The target is the glycine cleavage system protein GcvH from a Planctomycetota bacterium.

Target sequence: MAETRYTEKHEWARLEDDGLVTCGITQHAVDELNDLTFLDYRVAAGDTVEQGQVFGEIDSVKATSELFAPVSGTVEEINERFTSEDELPAINASPQGEGWMIKIKPSDASQHGALLDEAAYEAHCG

Starting nanobody binder, numbered sequentially along the chain: QVQLVESGGGLVQVGGSLRLSCVVSGSISRRYVMGWYRQAPGKRREMVADITYRGRAYYAGSVKGRFTISRDNAKKTSYLQMNNVKPEDTGVYYCRLPQRSAYWGQGTQVTVSS

Computed backbone of the complex, before any changes:
């Protein structure tokens, strides 16, 4: 059963049934950023990331924000759709669906469960 | 097809300075992260620095305060300024672009002499 957890930096992390962690930004983050204009990945498939490591930068009409890896592991896949500026509106439309950004094969199974659950994340957002 | 060409490597004295360059050519998106990695004999290739299109720089702890990465987007060029070099900085330095899979240059040798 897939389980979604959250960072304080507004990333979501879904632990999939196959053990991969799919990651992106939350609806809250999208609402704060508004129209997205560019996504700049610092990572490629095969890279190792540490929890809290910046894996990319996302631009909007309002701001530029760093994107933080929710868990440590190996990058299994980046969503190459978003290397095209024309595809970024799909993140605005469906940030936790088609708007997924990276998939990580976790190296530390305890990290996902220590992230914020939905209630804690909603409380964090205020 | 994307090609990366490093230059500027060579012999440098301990405590000295050296500047590496990487020129990107070929078909690539307009915006990309440019990075530098290095490999010492018998060691794994390790990240040294990278820099986002908008100029935000990230460094390995071992080089913070000594190395500076910069870029010239008009020239599709990344620079690695290496100051106060140490013997452990010896290795082959590679330019990298993290697209779907990473693109790598051929490498340029840096040798720090005592």
């Amino acid at each position: 059963m897939a389980e979604t957890r959250y960072t304080e930096k507004h990333e979501w992390a879904r632990l999939e049934d196959d053990g991969l962690v799919t990651c992106g930004i939350t609806q809250h983050a999208v609402d704060e950023l508004n129209d997205l204009t560019f996504l700049d990945y610092r990572v490629a498939a095969g890279d190792t990331v540490e929890q809290g490591q910046v894996f990319g930068e996302i631009d909007s009409v309002k701001a530029t924000s760093e994107l933080f890896a929710p868990v440590s592991g190996t990058v299994e896949e980046i969503n190459e759709r978003f290397t095209s500026e024309d595809e970024l509106p799909a993140i605005n439309a469906s940030p936790q669906g088609e708007g997924w950004m990276i998939k990580i094969k976790p190296s530390d199974a305890s990290q996902h469960g220590a992230l914020l659950d939905e209630a804690a994340y909603e409380a964090h957002c205020g | 097809q994307v090609q990366l060409v490093e230059s500027g490597g060579g012999l440098v004295q301990v405590g000295g300075s050296l500047r590496l360059s990487c020129v990107v050519s070929g078909s690539i998106s307009r915006r990309y992260v440019m990075g530098w990695y290095r490999q010492a004999p018998g060691k794994r290739r390790e990240m040294v620095a990278d820099i986002t299109y908008r100029g935000r720089a990230y460094y390995a702890g071992s080089v913070k305060g000594r190395f500076t990465i910069s870029r010239d987007n008009a020239k599709k060029t990344s620079y690695l300024q290496m100051n106060n070099v140490k013997p452990e900085d010896t290795g082959v330095y590679y330019c990298r672009l993290p697209q779907r899979s990473a693109y790598w240059g051929q490498g340029t040798q840096v040798t720090v002499s005592s």

All structures and effects on binding described here are computed predictions, not laboratory measurements.

## Candidate 1

Q: Does changing the binder's arginine 100 to serine leave it binding better or worse than the starting design?

A: Better, by prediction, and this becomes the working design. In CDR3, Arg100 forms a salt bridge with the target's Glu80 and a backbone hydrogen bond with its Ala45. Serine gives up both but still lies against Glu80 and hydrogen-bonds to it, while binder Arg30 gains contact with target Thr83. A small polar group seems sufficient beside this acid.

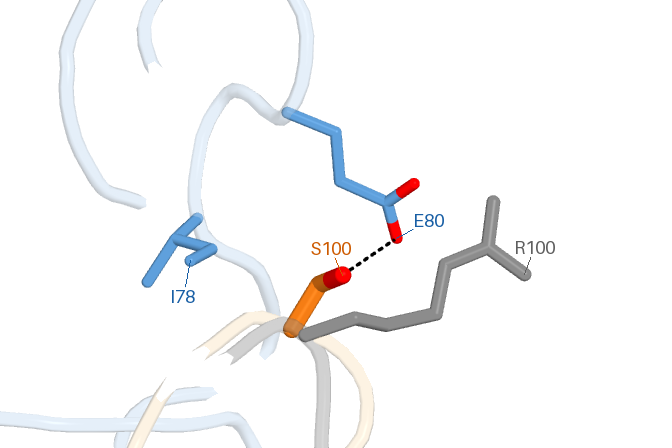
Arginine 100 to serine, with the old side chain in gray, the new one in orange, and target Ile78 and Glu80 in blue. Here and below, any dashes link polar atoms that lie close in one sampled model; the text goes by what most predictions agree on, which may be fewer bonds.

## Candidate 2

Q: What happens to affinity on changing the binder's valine 33 to alanine?

A: Predicted affinity falls, so valine stays. Val33, in CDR1, rests against the target's Asp40 and Arg42. Alanine makes a backbone hydrogen bond to Asp40 but loses that packing, probably because a lone methyl group fills too little space.

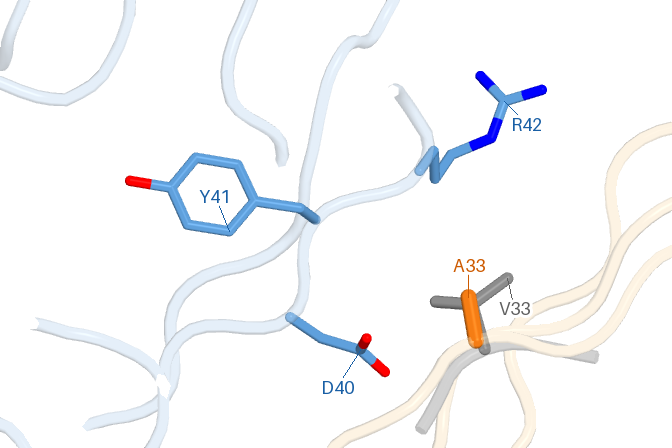
Valine 33 to alanine, beside target Asp40, Tyr41 and Arg42.

## Candidate 3

Q: Would you expect arginine 96 to histidine in the binder to destabilise the complex?

A: Yes, the predicted loss is large, and arginine is kept. Arg96 in CDR3 forms a salt bridge with target Asp47, and with histidine the binder cannot be placed reliably. Shorter and mostly uncharged, histidine is probably a poor partner for that carboxylate.

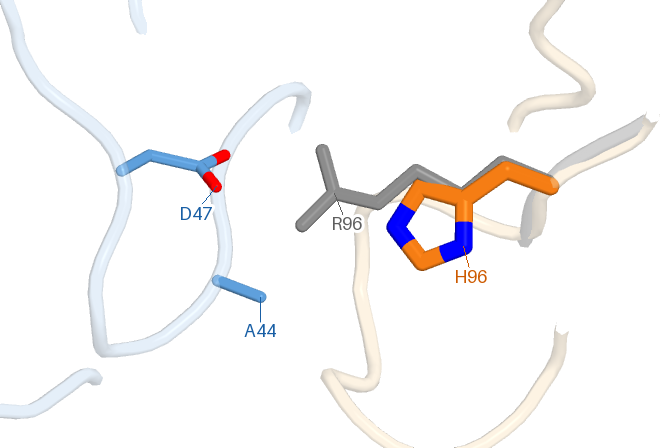
Arginine 96 to histidine, overlaid on the earlier design's pose near target Ala44 and Asp47.

## Candidate 4

Q: Can you tell me whether serine 100 to isoleucine leaves the binder better or worse than the working design?

A: Predicted binding is far worse, so serine remains. Ser100 hydrogen-bonds to target Glu80, whereas the isoleucine variant has no dependable binding arrangement. A branched hydrocarbon cannot supply that bond and may crowd the acid.

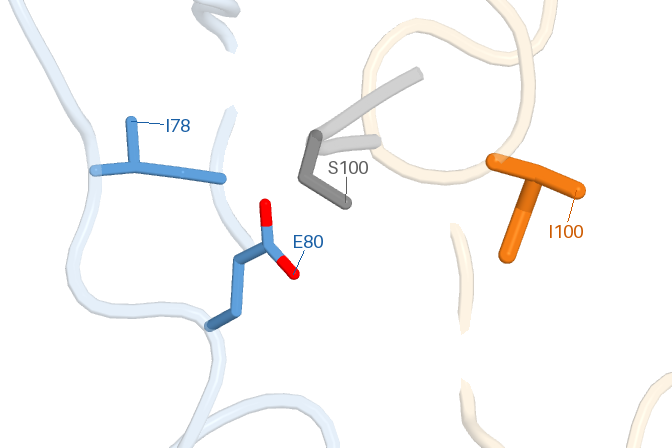
Serine 100 to isoleucine, overlaid on the earlier design's pose near target Ile78 and Glu80.

## Candidate 5

Q: How does affinity respond when the binder takes threonine 52 to asparagine, arginine 56 to glycine and proline 98 to arginine?

A: Computed affinity drops sharply, and none is kept. In CDR2, Thr52 hydrogen-bonds to target Glu57 and Arg56 pairs with its charge, while Pro98 in CDR3 lies against target Arg42 and Val43. The variant's placement is uncertain. Glycine removes a side chain and Arg98 could repel Arg42, but the three effects cannot be separated here.

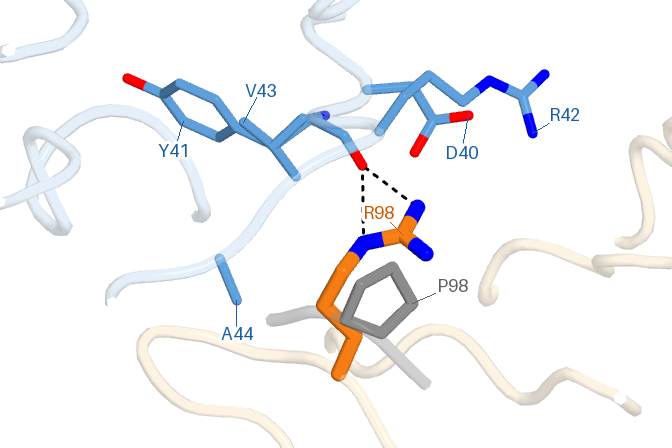
Proline 98 to arginine, with the target stretch from Asp40 to Ala44.

## Candidate 6

Q: Should arginine 56 to threonine, proline 98 to threonine and glutamine 99 to histidine in the binder destabilise the complex?

A: No, it is predicted to be stabilised, and all three enter the working design. Thr56 replaces a salt bridge to target Glu57 with a hydrogen bond. Thr98 only grazes target Tyr41, Val43 and Ala44, where proline sits more snugly on Arg42 and Val43, and His99 makes light contact, as glutamine does.

Elsewhere, binder Arg31 trades a salt bridge with target Glu85 for bridges to Asp40 and Asp59, while binder Val33 and Tyr53 lose some packing. The new charge pairing may contribute, but this candidate alone cannot credit any one substitution.

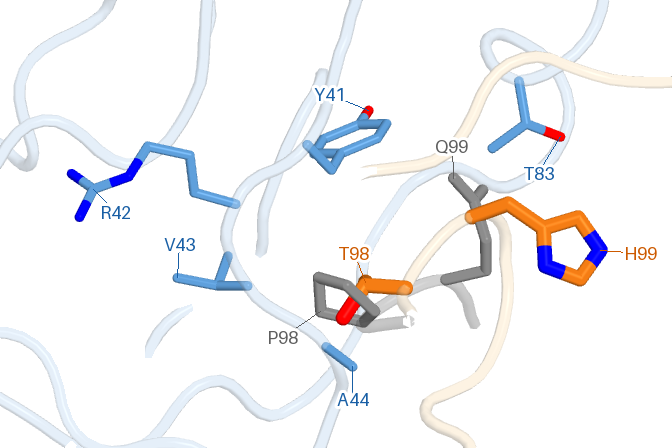
Proline 98 to threonine and glutamine 99 to histidine, with target Tyr41 through Ala44 and Thr83.

## Candidate 7

Q: Is binding better or worse with arginine 30 to lysine, arginine 96 to leucine and threonine 98 to leucine in the binder?

A: Much worse in the prediction, and the set is dropped. Beforehand, Arg30 touches target Ser84, Arg96 pairs with target Asp47, and Thr98 makes only light contact. No trustworthy complex emerges afterwards. Losing the charge at 96 is a plausible cause, since histidine there is damaging by itself, though the other substitutions may contribute.

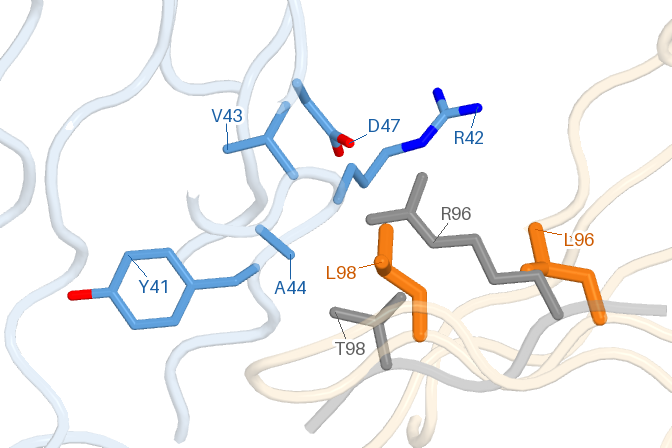
Threonine 98 to leucine and arginine 96 to leucine, with target Tyr41 through Ala44 and Asp47.

## Candidate 8

Q: What does changing the binder's threonine 52 to arginine do to affinity?

A: Modelled affinity falls steeply, so threonine stays. Thr52 sits against target Asp40 and Glu57, hydrogen-bonding to the latter. Arginine forms salt bridges with both and with target Asp59, but its binder neighbours suffer: Arg31 loses its bridge to Asp59, Thr56 its hydrogen bond to Glu57, and Arg54 its contact with target Thr64. The long side chain appears to compete for acids that already have partners.

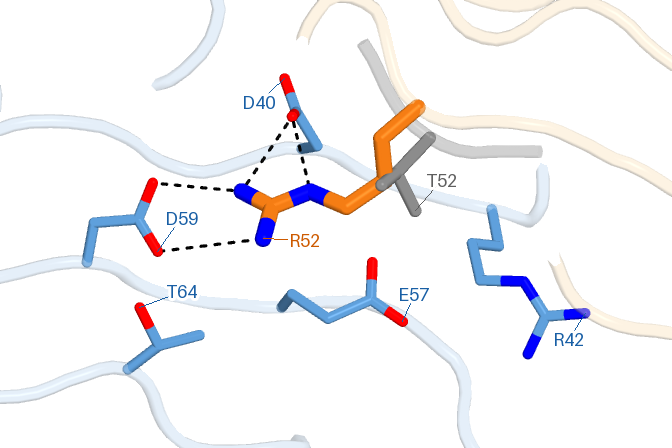
Threonine 52 to arginine, among target Asp40, Arg42, Glu57, Asp59 and Thr64.

## Candidate 9

Q: Would changing the binder's tyrosine 58 to aspartate make the complex less stable?

A: Yes, it is expected to be far less stable, and tyrosine is retained. This CDR2 residue lies against target Arg42, Val54 and Glu66 and hydrogen-bonds to Glu66. With aspartate, the binder's position is unresolved, plausibly because the broad ring is gone and a negative charge would face Glu66.

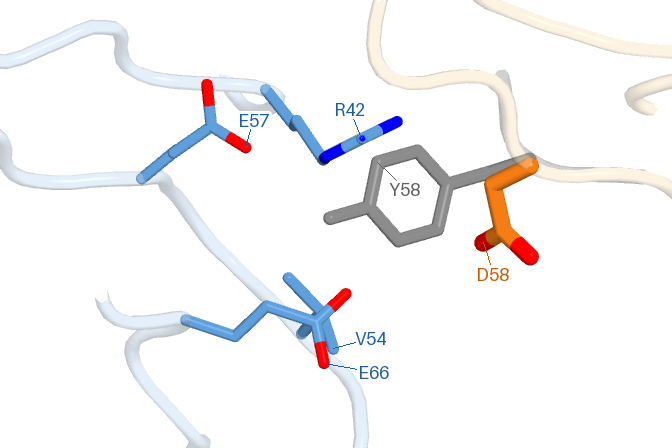
Tyrosine 58 to aspartate, with target Arg42, Val54, Glu57 and Glu66.

## Candidate 10

Q: Do valine 33 to isoleucine, threonine 56 to histidine and serine 100 to tyrosine leave the binder binding better or worse?

A: Far worse, as computed, and all are discarded. Ile33 meets target Asp40 and Arg42 more closely than valine, His56 preserves the hydrogen bond to target Glu57, and Tyr100 adds a hydrogen bond to target Glu80 and contact with Thr83. Binder Tyr58 also reaches Glu57, although Thr52 loses its hydrogen bond there. These contacts do not readily explain so large a decline.

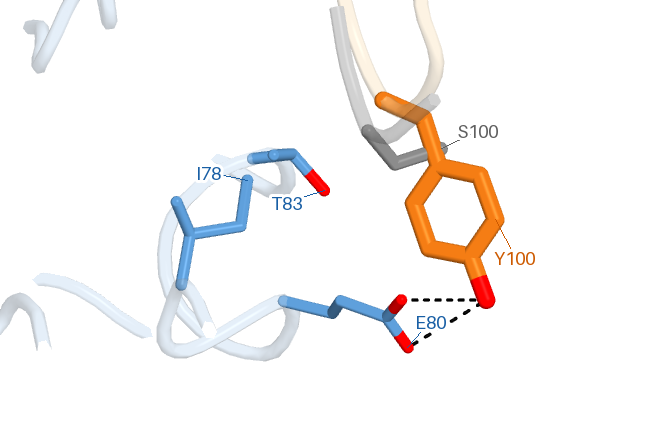
Serine 100 to tyrosine, beside target Ile78, Glu80 and Thr83.

## Candidate 11

Q: What happens to affinity with arginine 31 to proline, tyrosine 58 to tryptophan and threonine 98 to serine in the binder?

A: It is predicted to fall a long way, leaving the working design unchanged. Arg31 in CDR1 leans on target Phe38 and bridges to Asp40 and Asp59, Tyr58 hydrogen-bonds to target Glu66, and Thr98 is only lightly engaged. The new contacts cannot be read reliably. Proline lacks the charge and tryptophan the hydroxyl, so either could matter, but neither is tested alone.

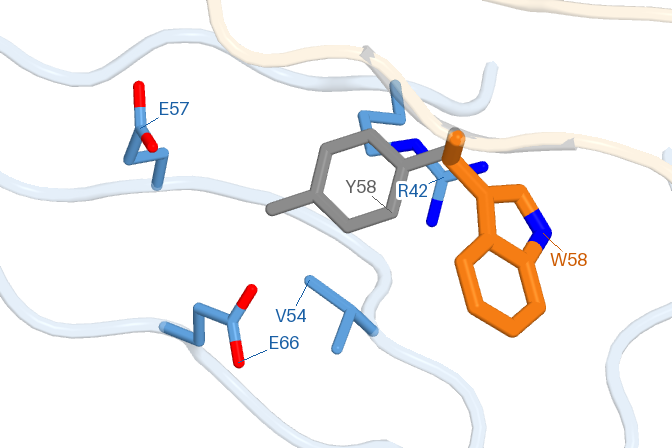
Tyrosine 58 to tryptophan, overlaid on the earlier design's pose with target Arg42, Val54, Glu57 and Glu66.

## Candidate 12

Q: Is threonine 52 to asparagine, alone in the binder, likely to destabilise the complex?

A: Yes, severely according to the prediction, so it is not adopted. Thr52 fits against target Asp40 and Glu57, while the asparagine variant finds no convincing placement. Asparagine can also hydrogen-bond, which suggests that threonine's compact shape and hydroxyl position matter beyond polarity. This substitution may account for some of candidate 5's decline too.

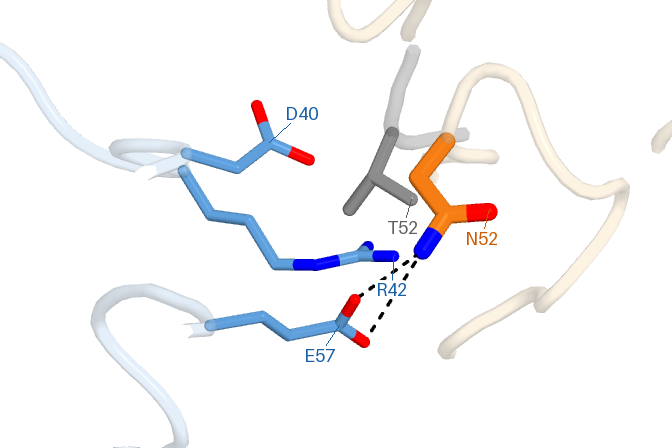
Threonine 52 to asparagine, near target Asp40, Arg42 and Glu57.

## Candidate 13

Q: Does the binder fare better or worse with serine 101 to lysine?

A: Predicted binding is better, and Lys101 joins the working design. Both side chains at this CDR3 position merely brush target Ala44, so direct contacts do not explain the gain. Extra positive charge near an acid-rich surface is one possibility.

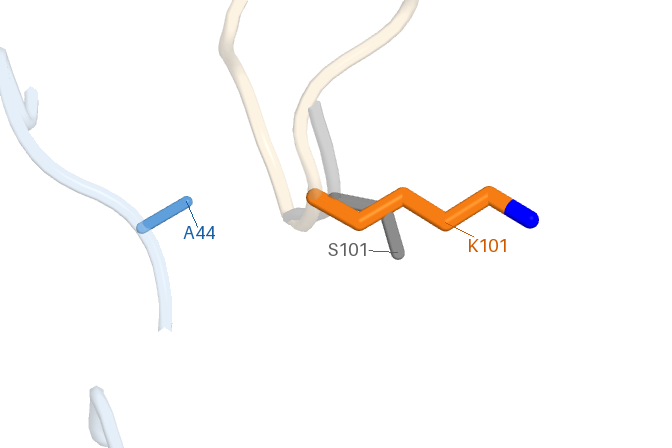
Serine 101 to lysine, near target Ala44.

## Candidate 14

Q: Which way does affinity move on returning the binder's threonine 56 to arginine?

A: Computed affinity falls, so threonine stays. Arginine replaces the hydrogen bond to target Glu57 with a salt bridge. However, binder Arg31 loses its bridge to target Asp59, and binder Arg54 leaves target Glu57 and Thr64 for Asp59. As at position 52, an added arginine seems to cost more among its neighbours than it contributes.

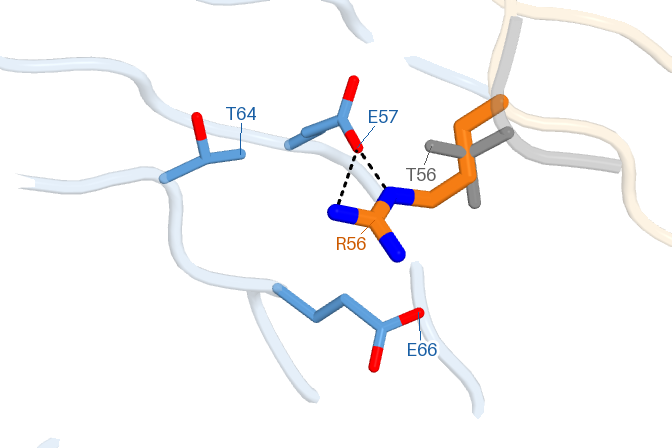
Threonine 56 to arginine, with target Glu57, Thr64 and Glu66.

## Candidate 15

Q: Would you expect arginine 31 to isoleucine in the binder to weaken the complex?

A: Yes, the modelled complex is much weaker, and arginine is kept. Arg31 engages target Phe38, Asp40 and Asp59, whereas isoleucine makes no lasting contact and the binder shifts. Its Arg30 picks up target Phe38 and Glu85, but its Asp50 loses a salt bridge to target Arg42 and its Thr52 the hydrogen bond to target Glu57. Arg31 therefore appears to help hold the wider interface in register.

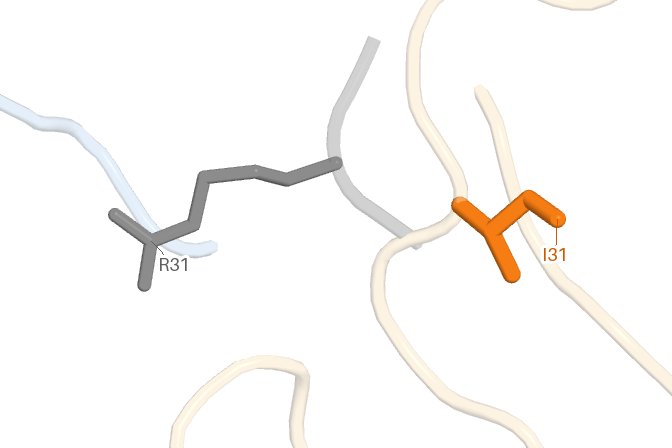
Arginine 31 to isoleucine, with the old binder overlaid on the new pose and no target residue near enough to draw.

## Candidate 16

Q: Are arginine 31 to leucine, tyrosine 58 to serine and threonine 98 to asparagine together better or worse for the binder?

A: Far worse for predicted binding, and none carries forward. Leucine cannot reproduce Arg31's bridges to target Asp40 and Asp59, and serine lacks the ring that covers target Arg42 and Val54. Those losses seem more serious than altering the lightly engaged Thr98, but the variant's geometry is uncertain and no substitution is isolated.

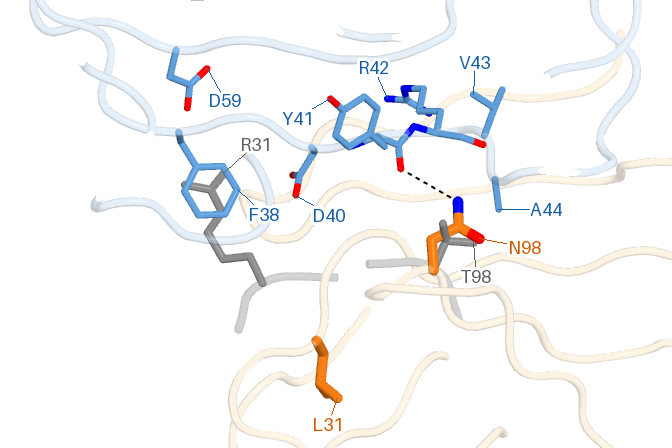
Arginine 31 to leucine and threonine 98 to asparagine, with target Phe38, Asp40 through Ala44, and Asp59.

## Candidate 17

Q: What becomes of affinity when the binder takes serine 29 to leucine and tyrosine 53 to leucine?

A: Predicted affinity rises, and both enter the working design. Position 29 in CDR1 has no persistent target contact before or after, and position 53 in CDR2 gives up a faint touch on target Asp40. Binder Val33 and Thr98 settle against target Arg42 and Val43 respectively, while binder Arg30 loses a hydrogen bond to target Thr83. The benefit may come indirectly through loop shape, from either leucine or both.

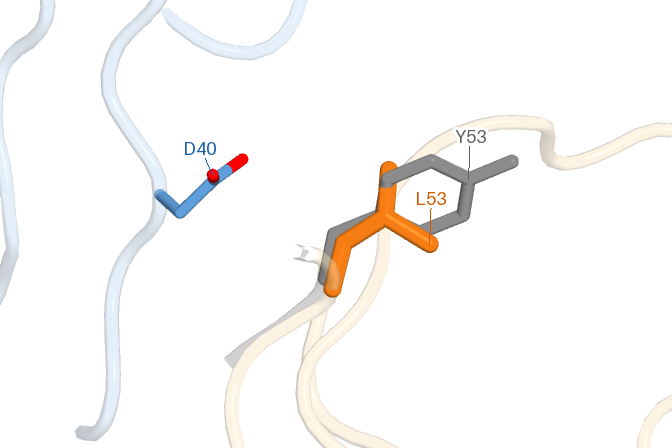
Tyrosine 53 to leucine, near target Asp40.

## Candidate 18

Q: Should aspartate 50 to serine and arginine 54 to tyrosine in the binder destabilise the complex?

A: Yes, a large destabilisation is predicted, and neither is kept. In CDR2, Asp50 forms a salt bridge with target Arg42, and Arg54 rests on target Thr64. The variant has no well-defined position on the target. Removing both charges probably spoils the electrostatic match, although each one's share is unknown.

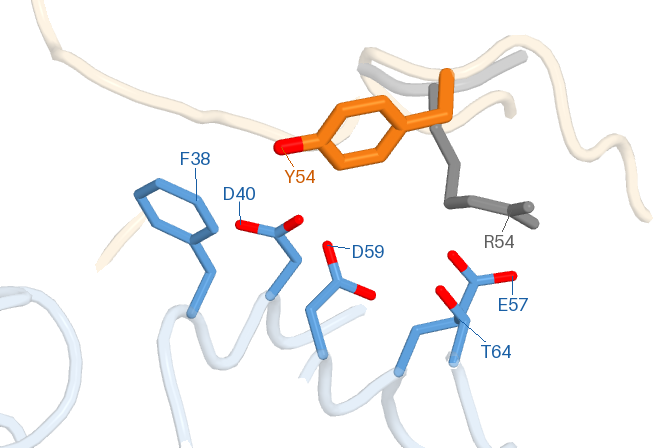
Arginine 54 to tyrosine, overlaid on the earlier design's pose with target Phe38, Asp40, Glu57, Asp59 and Thr64.

## Candidate 19

Q: Does arginine 54 to asparagine leave the binder binding better or worse?

A: Much worse, by prediction, so arginine remains. Asparagine exchanges the contact with target Thr64 for a hydrogen bond to target Asp59. That bond apparently cannot make up for arginine's reach and its positive charge beside the target's acids.

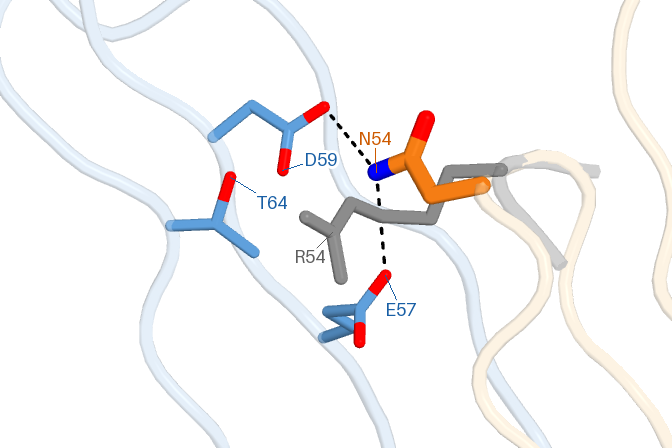
Arginine 54 to asparagine, with target Glu57, Asp59 and Thr64.

## The resulting design

Candidate 17 is the best overall and is predicted to bind far better than the starting design. It carries serine 29 to leucine, tyrosine 53 to leucine, arginine 56 to threonine, proline 98 to threonine, glutamine 99 to histidine, arginine 100 to serine and serine 101 to lysine.

Final sequence: QVQLVESGGGLVQVGGSLRLSCVVSGSILRRYVMGWYRQAPGKRREMVADITLRGTAYYAGSVKGRFTISRDNAKKTSYLQMNNVKPEDTGVYYCRLTHSKAYWGQGTQVTVSS

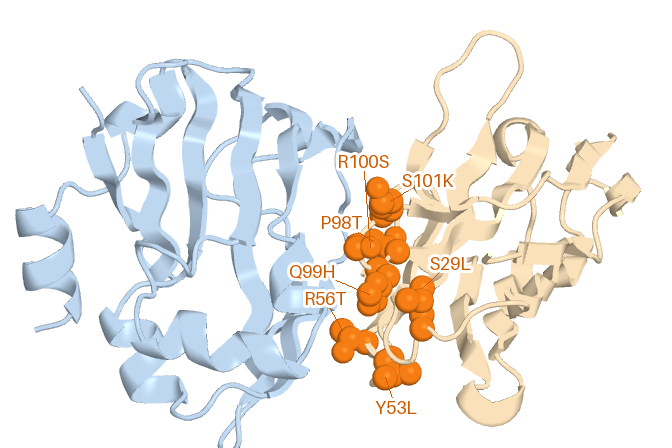
The whole final complex, with the target in pale blue, the binder in pale orange and side chains that differ from the start as orange spheres.

## What this target wants from a binder

The predictions favor charges in particular places: binder Arg31 against target Phe38, Asp40 and Asp59, binder Arg96 opposite target Asp47, and binder Arg54 over target Thr64. Binder Asp50 complements target Arg42, though it is never changed alone. Around target Glu57, they favor compact hydroxyl-bearing threonines at binder positions 52 and 56.

For packing, they favor the binder's Tyr58, whose ring covers target Arg42 and Val54 while it hydrogen-bonds to Glu57 and Glu66, and valine over alanine at binder position 33. In CDR3, a small serine at 100 suits target Glu80. Thr98 lies against target Arg42 and Val43, and His99 against target Thr83, although their individual value is untested. Lys101 and the leucine pair at 29 and 53 help with little or no direct contact.

The predictions argue against replacing the arginines at 31, 54 and 96, or putting aspartate at 58, isoleucine at 100 or asparagine at 52. They also discourage adding arginine wherever the target is acidic: at 52 and 56, it gains salt bridges but displaces neighbouring contacts, and predicted binding weakens.